Engineer: The target is cytochrome C from Pseudomonadota: MRATPTKPILALTLASLLGACAHPGRHEQEAAGFVPGLGEIMAQTATRHAKLWFAGQAQNWALAAYEVDELHEGIEDAGKYHPTHKDIRQPIPDLLAQYLDQPLAALDQAVKTKNQQAFIANYDKLTAACNACHQATEFGFNVVVRPSFNPFANQAF

The starting design is a 66-residue minibinder: NYSPEIQEQLDELFAEFEKRKKDYLDALDAYENASDSDRKQALADLYYARYLLRRVFAQIEVVAEQ

Here is the predicted structure of the unmutated complex.
């Protein structure tokens, strides 16, 4: 019979695993051929960030779930295809995890539980986390905000 | 004590955590054994596997706080 680990045991297990695999080395930029640039991926991700707002405001939780999954995919693509970028010293996937993991997981849960108040709160935390990463990497001129109006004339929410 | 809905989410996330842990260890092994020509891609794959594992851990943390 197998017991599910308690929260403290799981935390210790994960820390041991990640500590054993640290590899800080220098990162070489991959040739981008048919891979979209990080800026292009972030532009698409910004569209998903905006559509997610309107889906949650409309309480269209099926569309909100779809858009949050699409948002995850954009962030995954950013880290997968751009492990390094410009003069940023940390690997991009590490920065994405550091800033976005908790807000995204909380937003996932708000959408699954159809909790609009939690959705709004965690949407704002996600938006702040996006900007915190931009500021930490000297790209603070890229400011993401809660949409002020619906620009999607061809999308029902 | 968790609700049945939360326990179901946690069971799924623990299964996903075990999958991501295996993928991460496989990617680490692949990186350690990579040829010079494969090393850049193997490192990118290792960072990606680490990202997915950290994400599942964060998801577990959030759901376990419910």
């Amino acid at each position: 019979m197998r017991a599910t680990p308690t929260k403290p045991i799981l935390a210790l297990t994960l820390a041991s695993l990640l500590g054993a695999c640290a590899h800080p080395g220098r990162h070489e930029q991959e040739a981008a051929g048919f891979v979209p640039g990080l800026g292009e991926i972030m532009a698409q991700t910004a569209t998903r960030h905006a559509k997610l707002w309107f889906a949650g405001q409309a309480q269209n939780w099926a569309l909100a779930a779809y858009e949050v999954d699409e948002l995850h995919e954009g962030i995954e693509d950013a880290g997968k295809y751009h492990p390094t970028h410009k003069d940023i010293r940390q690997p991009i996937p590490d920065l994405l995890a550091q800033y976005l993991d908790q807000p995204l997981a909380a937003l996932d849960q708000a959408v699954k539980t159809k909790n609009q108040q939690a959705f709004i709160a965690n949407y704002d935390k996600l938006t702040a986390a996006c900007n915190a990463c931009h500021q930490a990497t000297e790209f603070g001129f890229n400011v993401v905000v809660r949409p002020s109006f619906n620009p999607f004339a061809n999308q029902a929410f | 004590n968790y609700s049945p809905e939360i326990q179901e989410q946690l069971d799924e996330l623990f299964a996903e955590f075990e999958k991501r842990k295996k993928d991460y260890l496989d990617a680490l092994d692949a990186y350690e054994n990579a040829s010079d020509s494969d090393r850049k891609q193997a490192l990118a794959d290792l960072y990606y596997a680490r990202y997915l594992l950290r994400r599942v851990f964060a998801q577990i943390e959030v759901v376990a706080e419910q």

Where does it sit?

Analyst: Its second helix lies across the target's helices, near His72 to Lys80 and Pro93 to Gln109, where nonpolar patches alternate with charged side chains. Both binder helices also touch the target's leucine-rich N-terminal stretch. Structures and binding changes alike come from a computer model's view of each variant, not from measurement.

Engineer: The starting design is the incumbent for the first round. Tighter or looser binding after F14Y?

Analyst: Neither, really, as predicted. On the binder's first helix, Phe14 rests against target Thr4 and Leu10. Tyrosine keeps both and hydrogen-bonds to the target's Pro5 backbone, to no evident benefit. Phe14 stays.

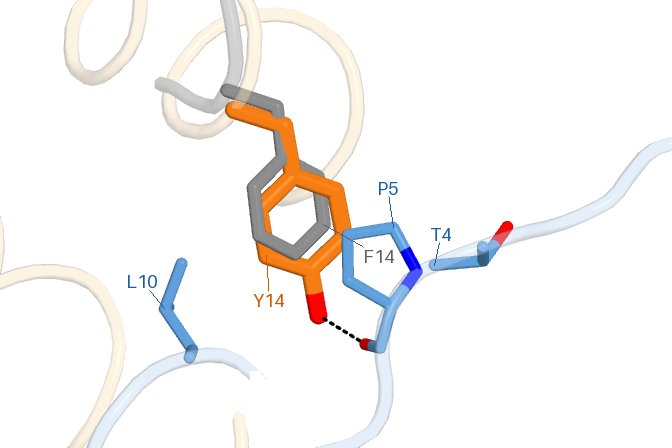
F14Y, with the old side chain gray, the new one orange, and target Thr4, Pro5 and Leu10 blue. Dashes in these pictures mark polar contacts in a single prediction; the description keeps to bonds found in a majority of the models.

Engineer: Does Y48F, on the second helix, retain, exceed or fall short of the incumbent's binding?

Analyst: It is predicted to exceed it, and is carried forward. Tyr48 hydrogen-bonds to target Glu76 and leans on Lys80; phenylalanine lies against both. A plain ring may suit the carbon portions of those side chains better.

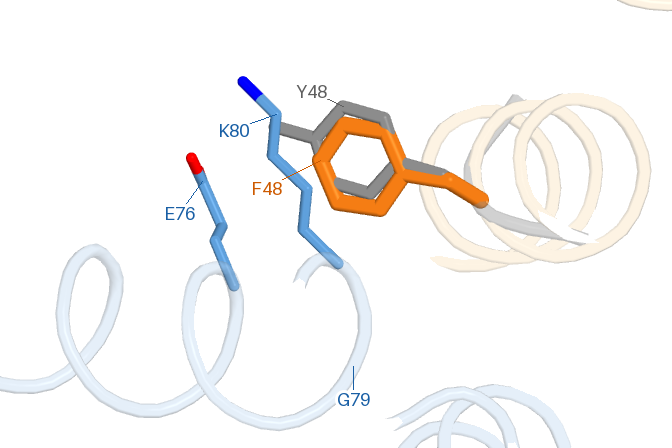
Y48F beside target Glu76, Gly79 and Lys80.

Engineer: Is R54Y an upgrade?

Analyst: No, a large predicted downgrade. Arg54, midway along the second helix, touches target Leu18 and Ala97, and the variant cannot be placed reliably. Losing a positive charge near target Asp94, its salt-bridge partner in the starting design, may be the cost.

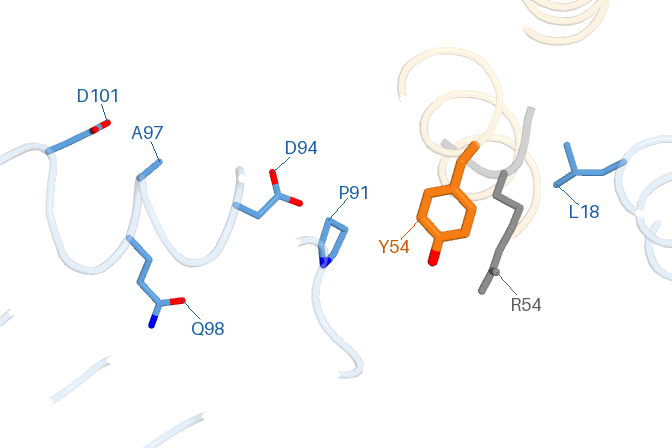
R54Y among target Leu18, Asp94, Ala97 and Asp101.

Engineer: Is F14M with V63F expected to enhance or reduce affinity?

Analyst: Expected to reduce it sharply. Binder Phe14 meets target Thr4 and Pro5, while Val63, late in the second helix, grazes target Gln109. No dependable complex emerges, so the lost ring and the added bulk remain equally suspect.

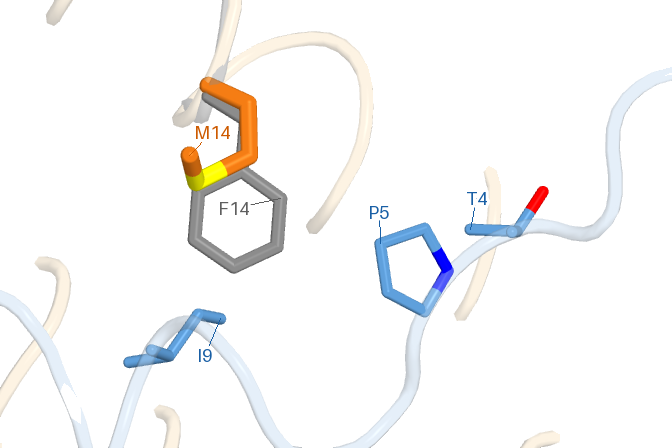
F14M near target Thr4, Pro5 and Ile9.

Engineer: Is Y51F with Q59R an upgrade over the incumbent?

Analyst: Yes, a predicted upgrade, and both are kept. Without the hydroxyl, binder Phe51 fills the same largely nonpolar patch of target Ile75, Glu76, Pro93, Leu96 and Ala97. Two turns along, Gln59 only brushes the target, whereas Arg59 forms a salt bridge with its Asp108. Either substitution could account for the gain.

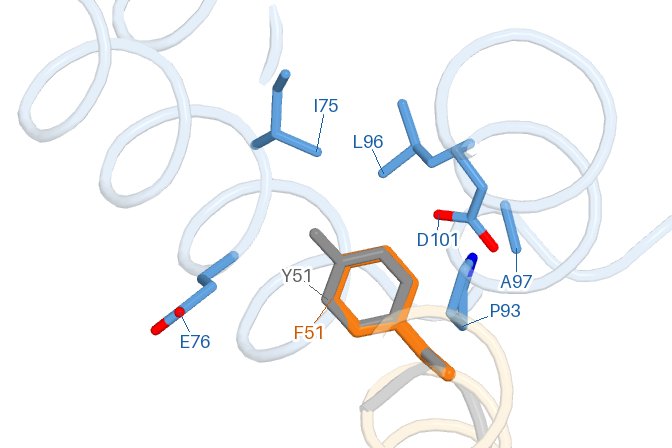
Y51F against target Ile75, Glu76, Pro93, Leu96 and Ala97.

Engineer: Tighter or looser after Q9W with F51S?

Analyst: Much looser, in the prediction. On the first helix, Trp9 trades a hydrogen bond to target Gln109 for packing against Asp108, Gln109 and Lys112. Ser51 keeps only target Pro93 of the ring's partners, and the binder shifts. Vacating that patch is a likely cause, though neither substitution is isolated.

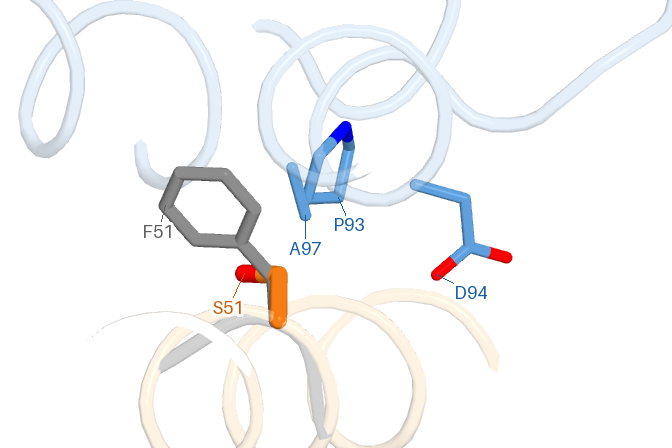
F51S near target Pro93, Asp94 and Ala97, with the old binder overlaid on the new pose.

Engineer: Does Q9E retain, exceed or fall short of the incumbent's binding?

Analyst: It is predicted to retain it. The hydrogen bond to target Gln109 gives way to a salt bridge with Lys112, apparently an even exchange. The binder keeps Gln9.

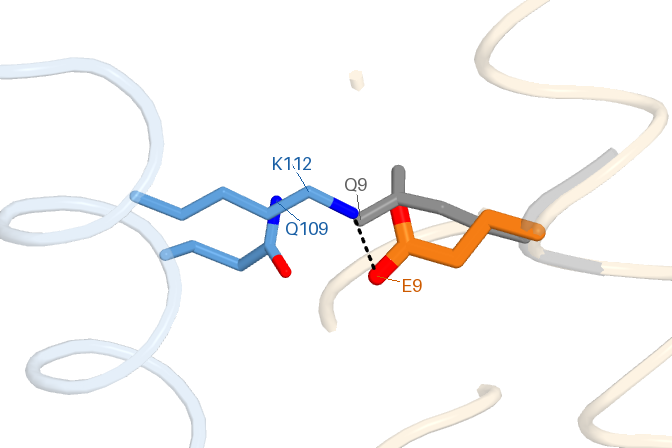
Q9E beside target Gln109 and Lys112, with the old binder overlaid on the new pose.

Engineer: Is F48Y with V62A an upgrade?

Analyst: No, a steep computed downgrade. The restored Tyr48 lies against target Gly79 and Lys80, leaving Glu76. Late in the second helix, Val62 spans target Ala105, Ala106 and Gln109, but alanine reaches only Ala105. The reversion undoes an earlier gain, and thinner packing may add to the loss.

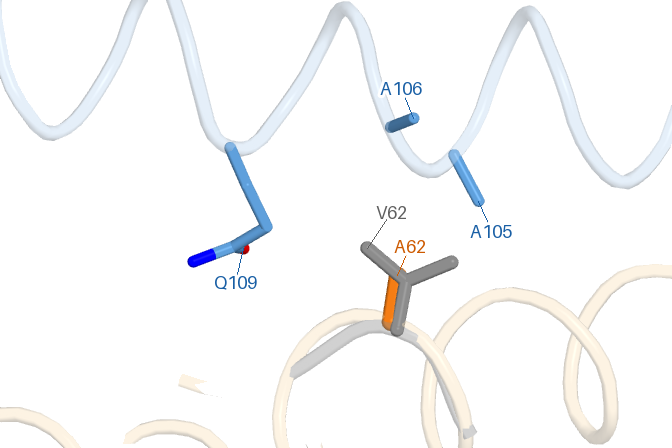
V62A facing target Ala105, Ala106 and Gln109, with the old binder overlaid on the new pose.

Engineer: Is R54K expected to be affinity-enhancing or affinity-reducing?

Analyst: Expected to be neither. Lysine keeps the contact with target Ala97 and adds Leu18. Unlike tyrosine, it preserves a flexible, positive side chain, which may be what matters here. Arg54 stays.

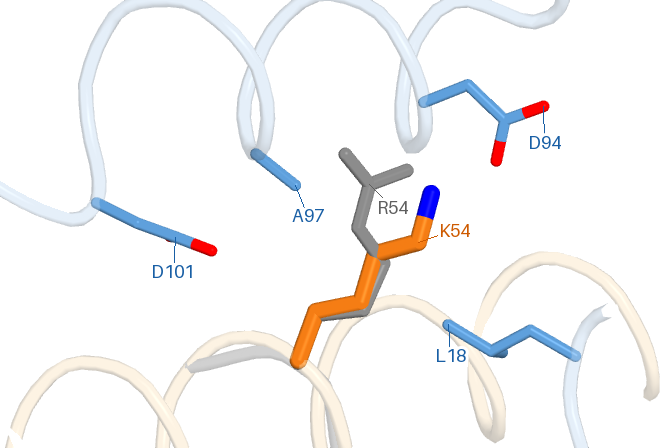
R54K among target Leu18, Asp94 and Ala97, with the old binder overlaid on the new pose.

Engineer: Is Q66E an upgrade over the incumbent?

Analyst: No, it is modelled as a sideways move, and is not adopted. The binder's terminal Gln66 touches target Gln109, while glutamate finds no lasting partner, so that contact seems dispensable.

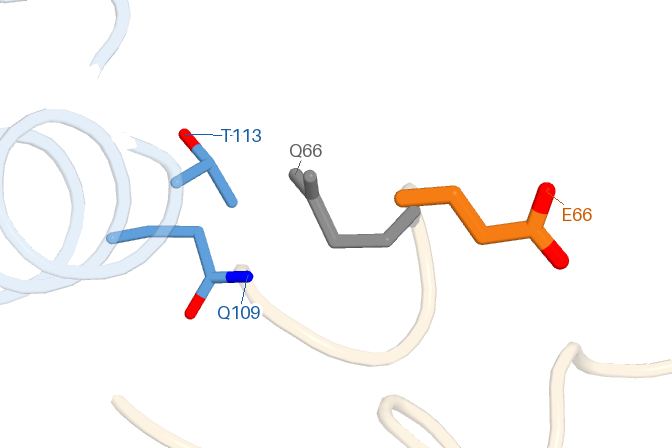
Q66E near target Gln109 and Thr113.

Engineer: Tighter or looser after R59K?

Analyst: Neither, by prediction, so Arg59 stays. The salt bridge to target Asp108 disappears, lysine merely skims His72, Ala105 and Asp108, and the binder shifts. That bridge appears inessential, at least while the positive charge remains.

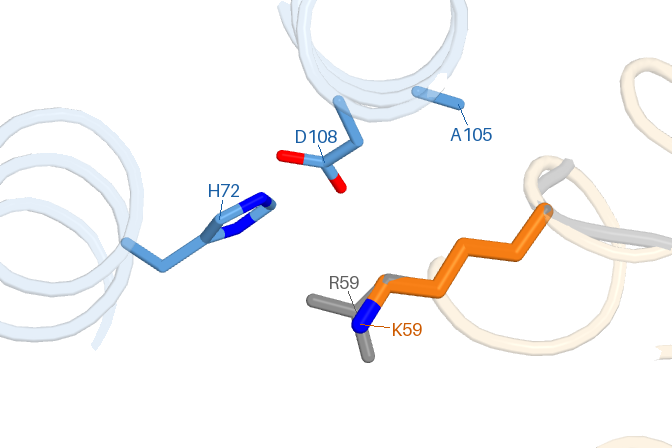
R59K near target His72, Ala105 and Asp108.

Engineer: Does R55Q retain, exceed or fall short of the incumbent's binding?

Analyst: It is predicted to fall far short. Arg55, central on the second helix, lies against target Glu76 and forms a salt bridge with it. With neutral glutamine the binder has no convincing placement, suggesting that this pairing anchors it.

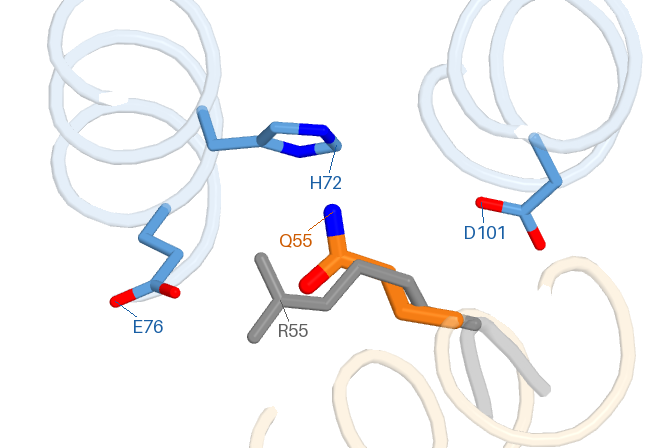
R55Q near target His72, Glu76 and Asp101, with the variant overlaid on the earlier pose.

Engineer: Is R54I an upgrade?

Analyst: No, a large predicted downgrade. Arg54 rests on target Ala97, and with isoleucine the binding arrangement becomes uncertain. Taken with tyrosine and lysine, this suggests that nonpolar bulk cannot replace a positive charge near target Asp94 and Asp101.

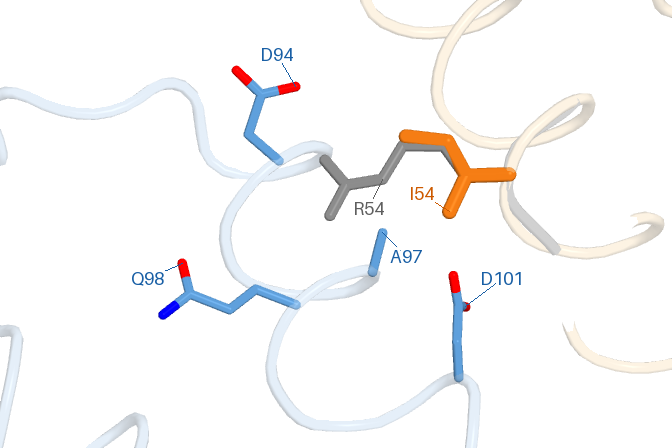
R54I near target Asp94, Ala97 and Asp101, with the variant overlaid on the earlier pose.

Engineer: Is L52F with E61A expected to enhance or reduce affinity?

Analyst: Expected to reduce it greatly. Both lie on the second helix. Phe52 presses against target Glu76, which leucine hardly reaches, while Ala61 loses glutamate's hydrogen bond to target Gln102. The lost bond or the bulkier ring could be responsible; this round cannot separate them.

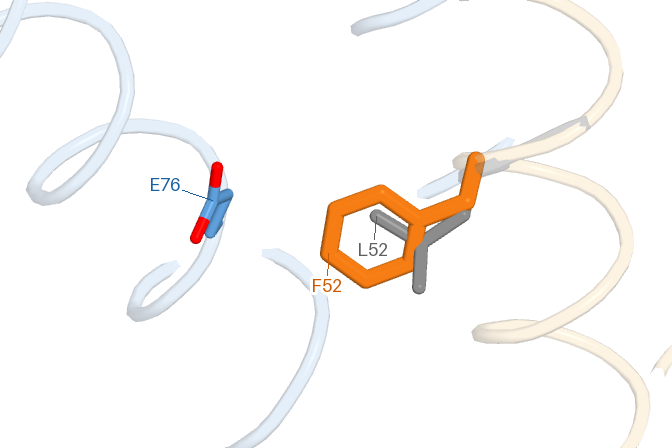
L52F beside target Glu76, with the old binder overlaid on the new pose.

Engineer: Is R55K with R59E an upgrade over the incumbent?

Analyst: No, a severe downgrade as modelled, with no trustworthy placement. The binder's Arg55 and Arg59 pair with target Glu76 and Asp108, respectively. Lysine keeps the charge with less reach, and glutamate may repel Asp108. How lysine would fare alone is unknown.

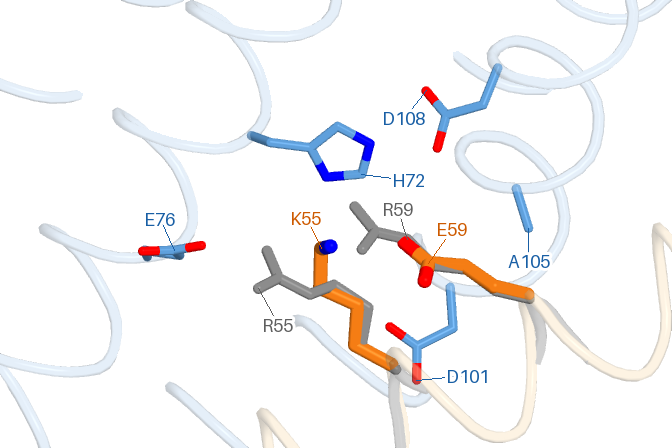
R55K and R59E near target His72, Glu76 and Asp108, with the variant overlaid on the earlier pose.

Engineer: Tighter or looser after V56T?

Analyst: Predicted tighter, and it becomes the incumbent. Threonine resembles valine with a hydroxyl replacing a methyl. Neither makes sustained contact with the target from this second-helix position, so the contacts do not explain the gain.

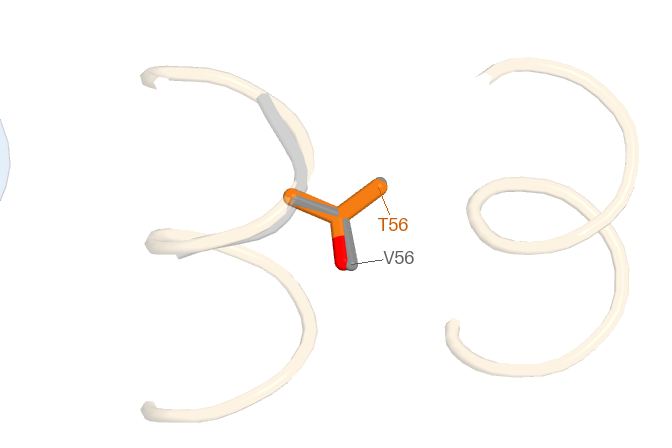
V56T, with no target residue near enough to draw.

Engineer: Does R55Y retain, exceed or fall short of the incumbent's binding?

Analyst: It falls far short in the prediction. Here binder Arg55 hydrogen-bonds to target His72 as well as pairing with Glu76, and the variant has no well-defined position on the target. Like glutamine, tyrosine cannot supply the salt bridge, which plausibly explains both losses.

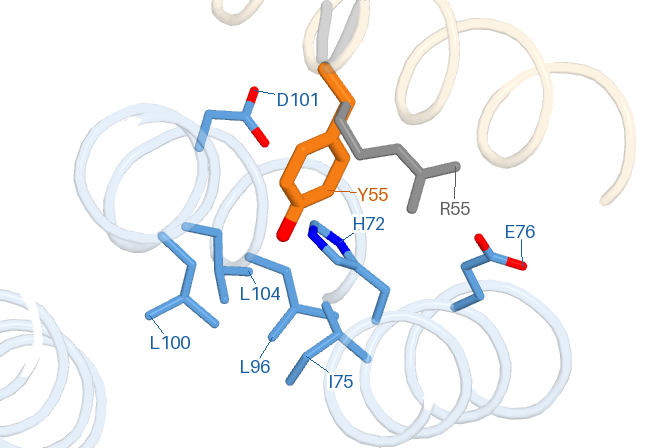
R55Y near target His72, Ile75, Glu76 and Asp101, with the variant overlaid on the earlier pose.

Engineer: Is F48E with V62S an upgrade?

Analyst: No, a large predicted downgrade, leaving the complex uncertain. Binder Phe48 covers target Glu76 and Lys80, and Val62 covers target Ala105, Ala106 and Gln109. Glutamate may repel Glu76, and serine offers the alanines little nonpolar surface. Either or both could be responsible.

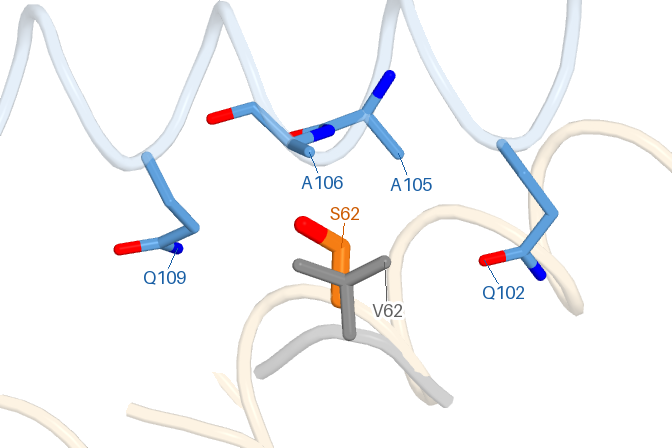
V62S near target Ala105, Ala106 and Gln109, with the variant overlaid on the earlier pose.

Engineer: Which design comes out best?

Analyst: The one carrying Y48F, Y51F, V56T and Q59R, which has a confidently modelled interface and far better predicted binding than the start: NYSPEIQEQLDELFAEFEKRKKDYLDALDAYENASDSDRKQALADLYFARFLLRRTFARIEVVAEQ

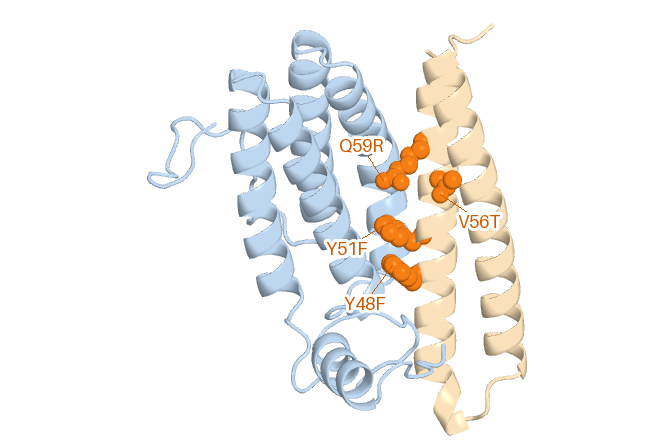
The final complex, with the target pale blue, the binder pale orange and side chains that differ from the start as orange spheres.

Engineer: What does this target want from a binder?

Analyst: The predictions favor a helix that combines nonpolar packing with positive charges facing the target's acidic residues. Binder Arg55 engages target Glu76 and His72, and neither glutamine nor tyrosine replaces it. Position 54 accepts arginine or lysine, with arginine bridging to target Asp94 in the final complex. Position 59, near target Asp108, also accepts either.

For packing, they favor phenylalanine over tyrosine at binder position 48. Phe51 on the patch around target Ile75 and Leu96, and Val62 against target Ala105 and Ala106, also look valuable, though that evidence comes from paired substitutions. Thr56 is favored for reasons the contacts leave open, while binder positions 9, 14 and 66 tolerate similarly shaped replacements.

The predictions argue against uncharged residues at 54 or 55. Less certainly, they also disfavor shrinking 51 or 62, placing acidic side chains at 48 or 59, and enlarging 52 while removing the hydrogen bond from binder Glu61.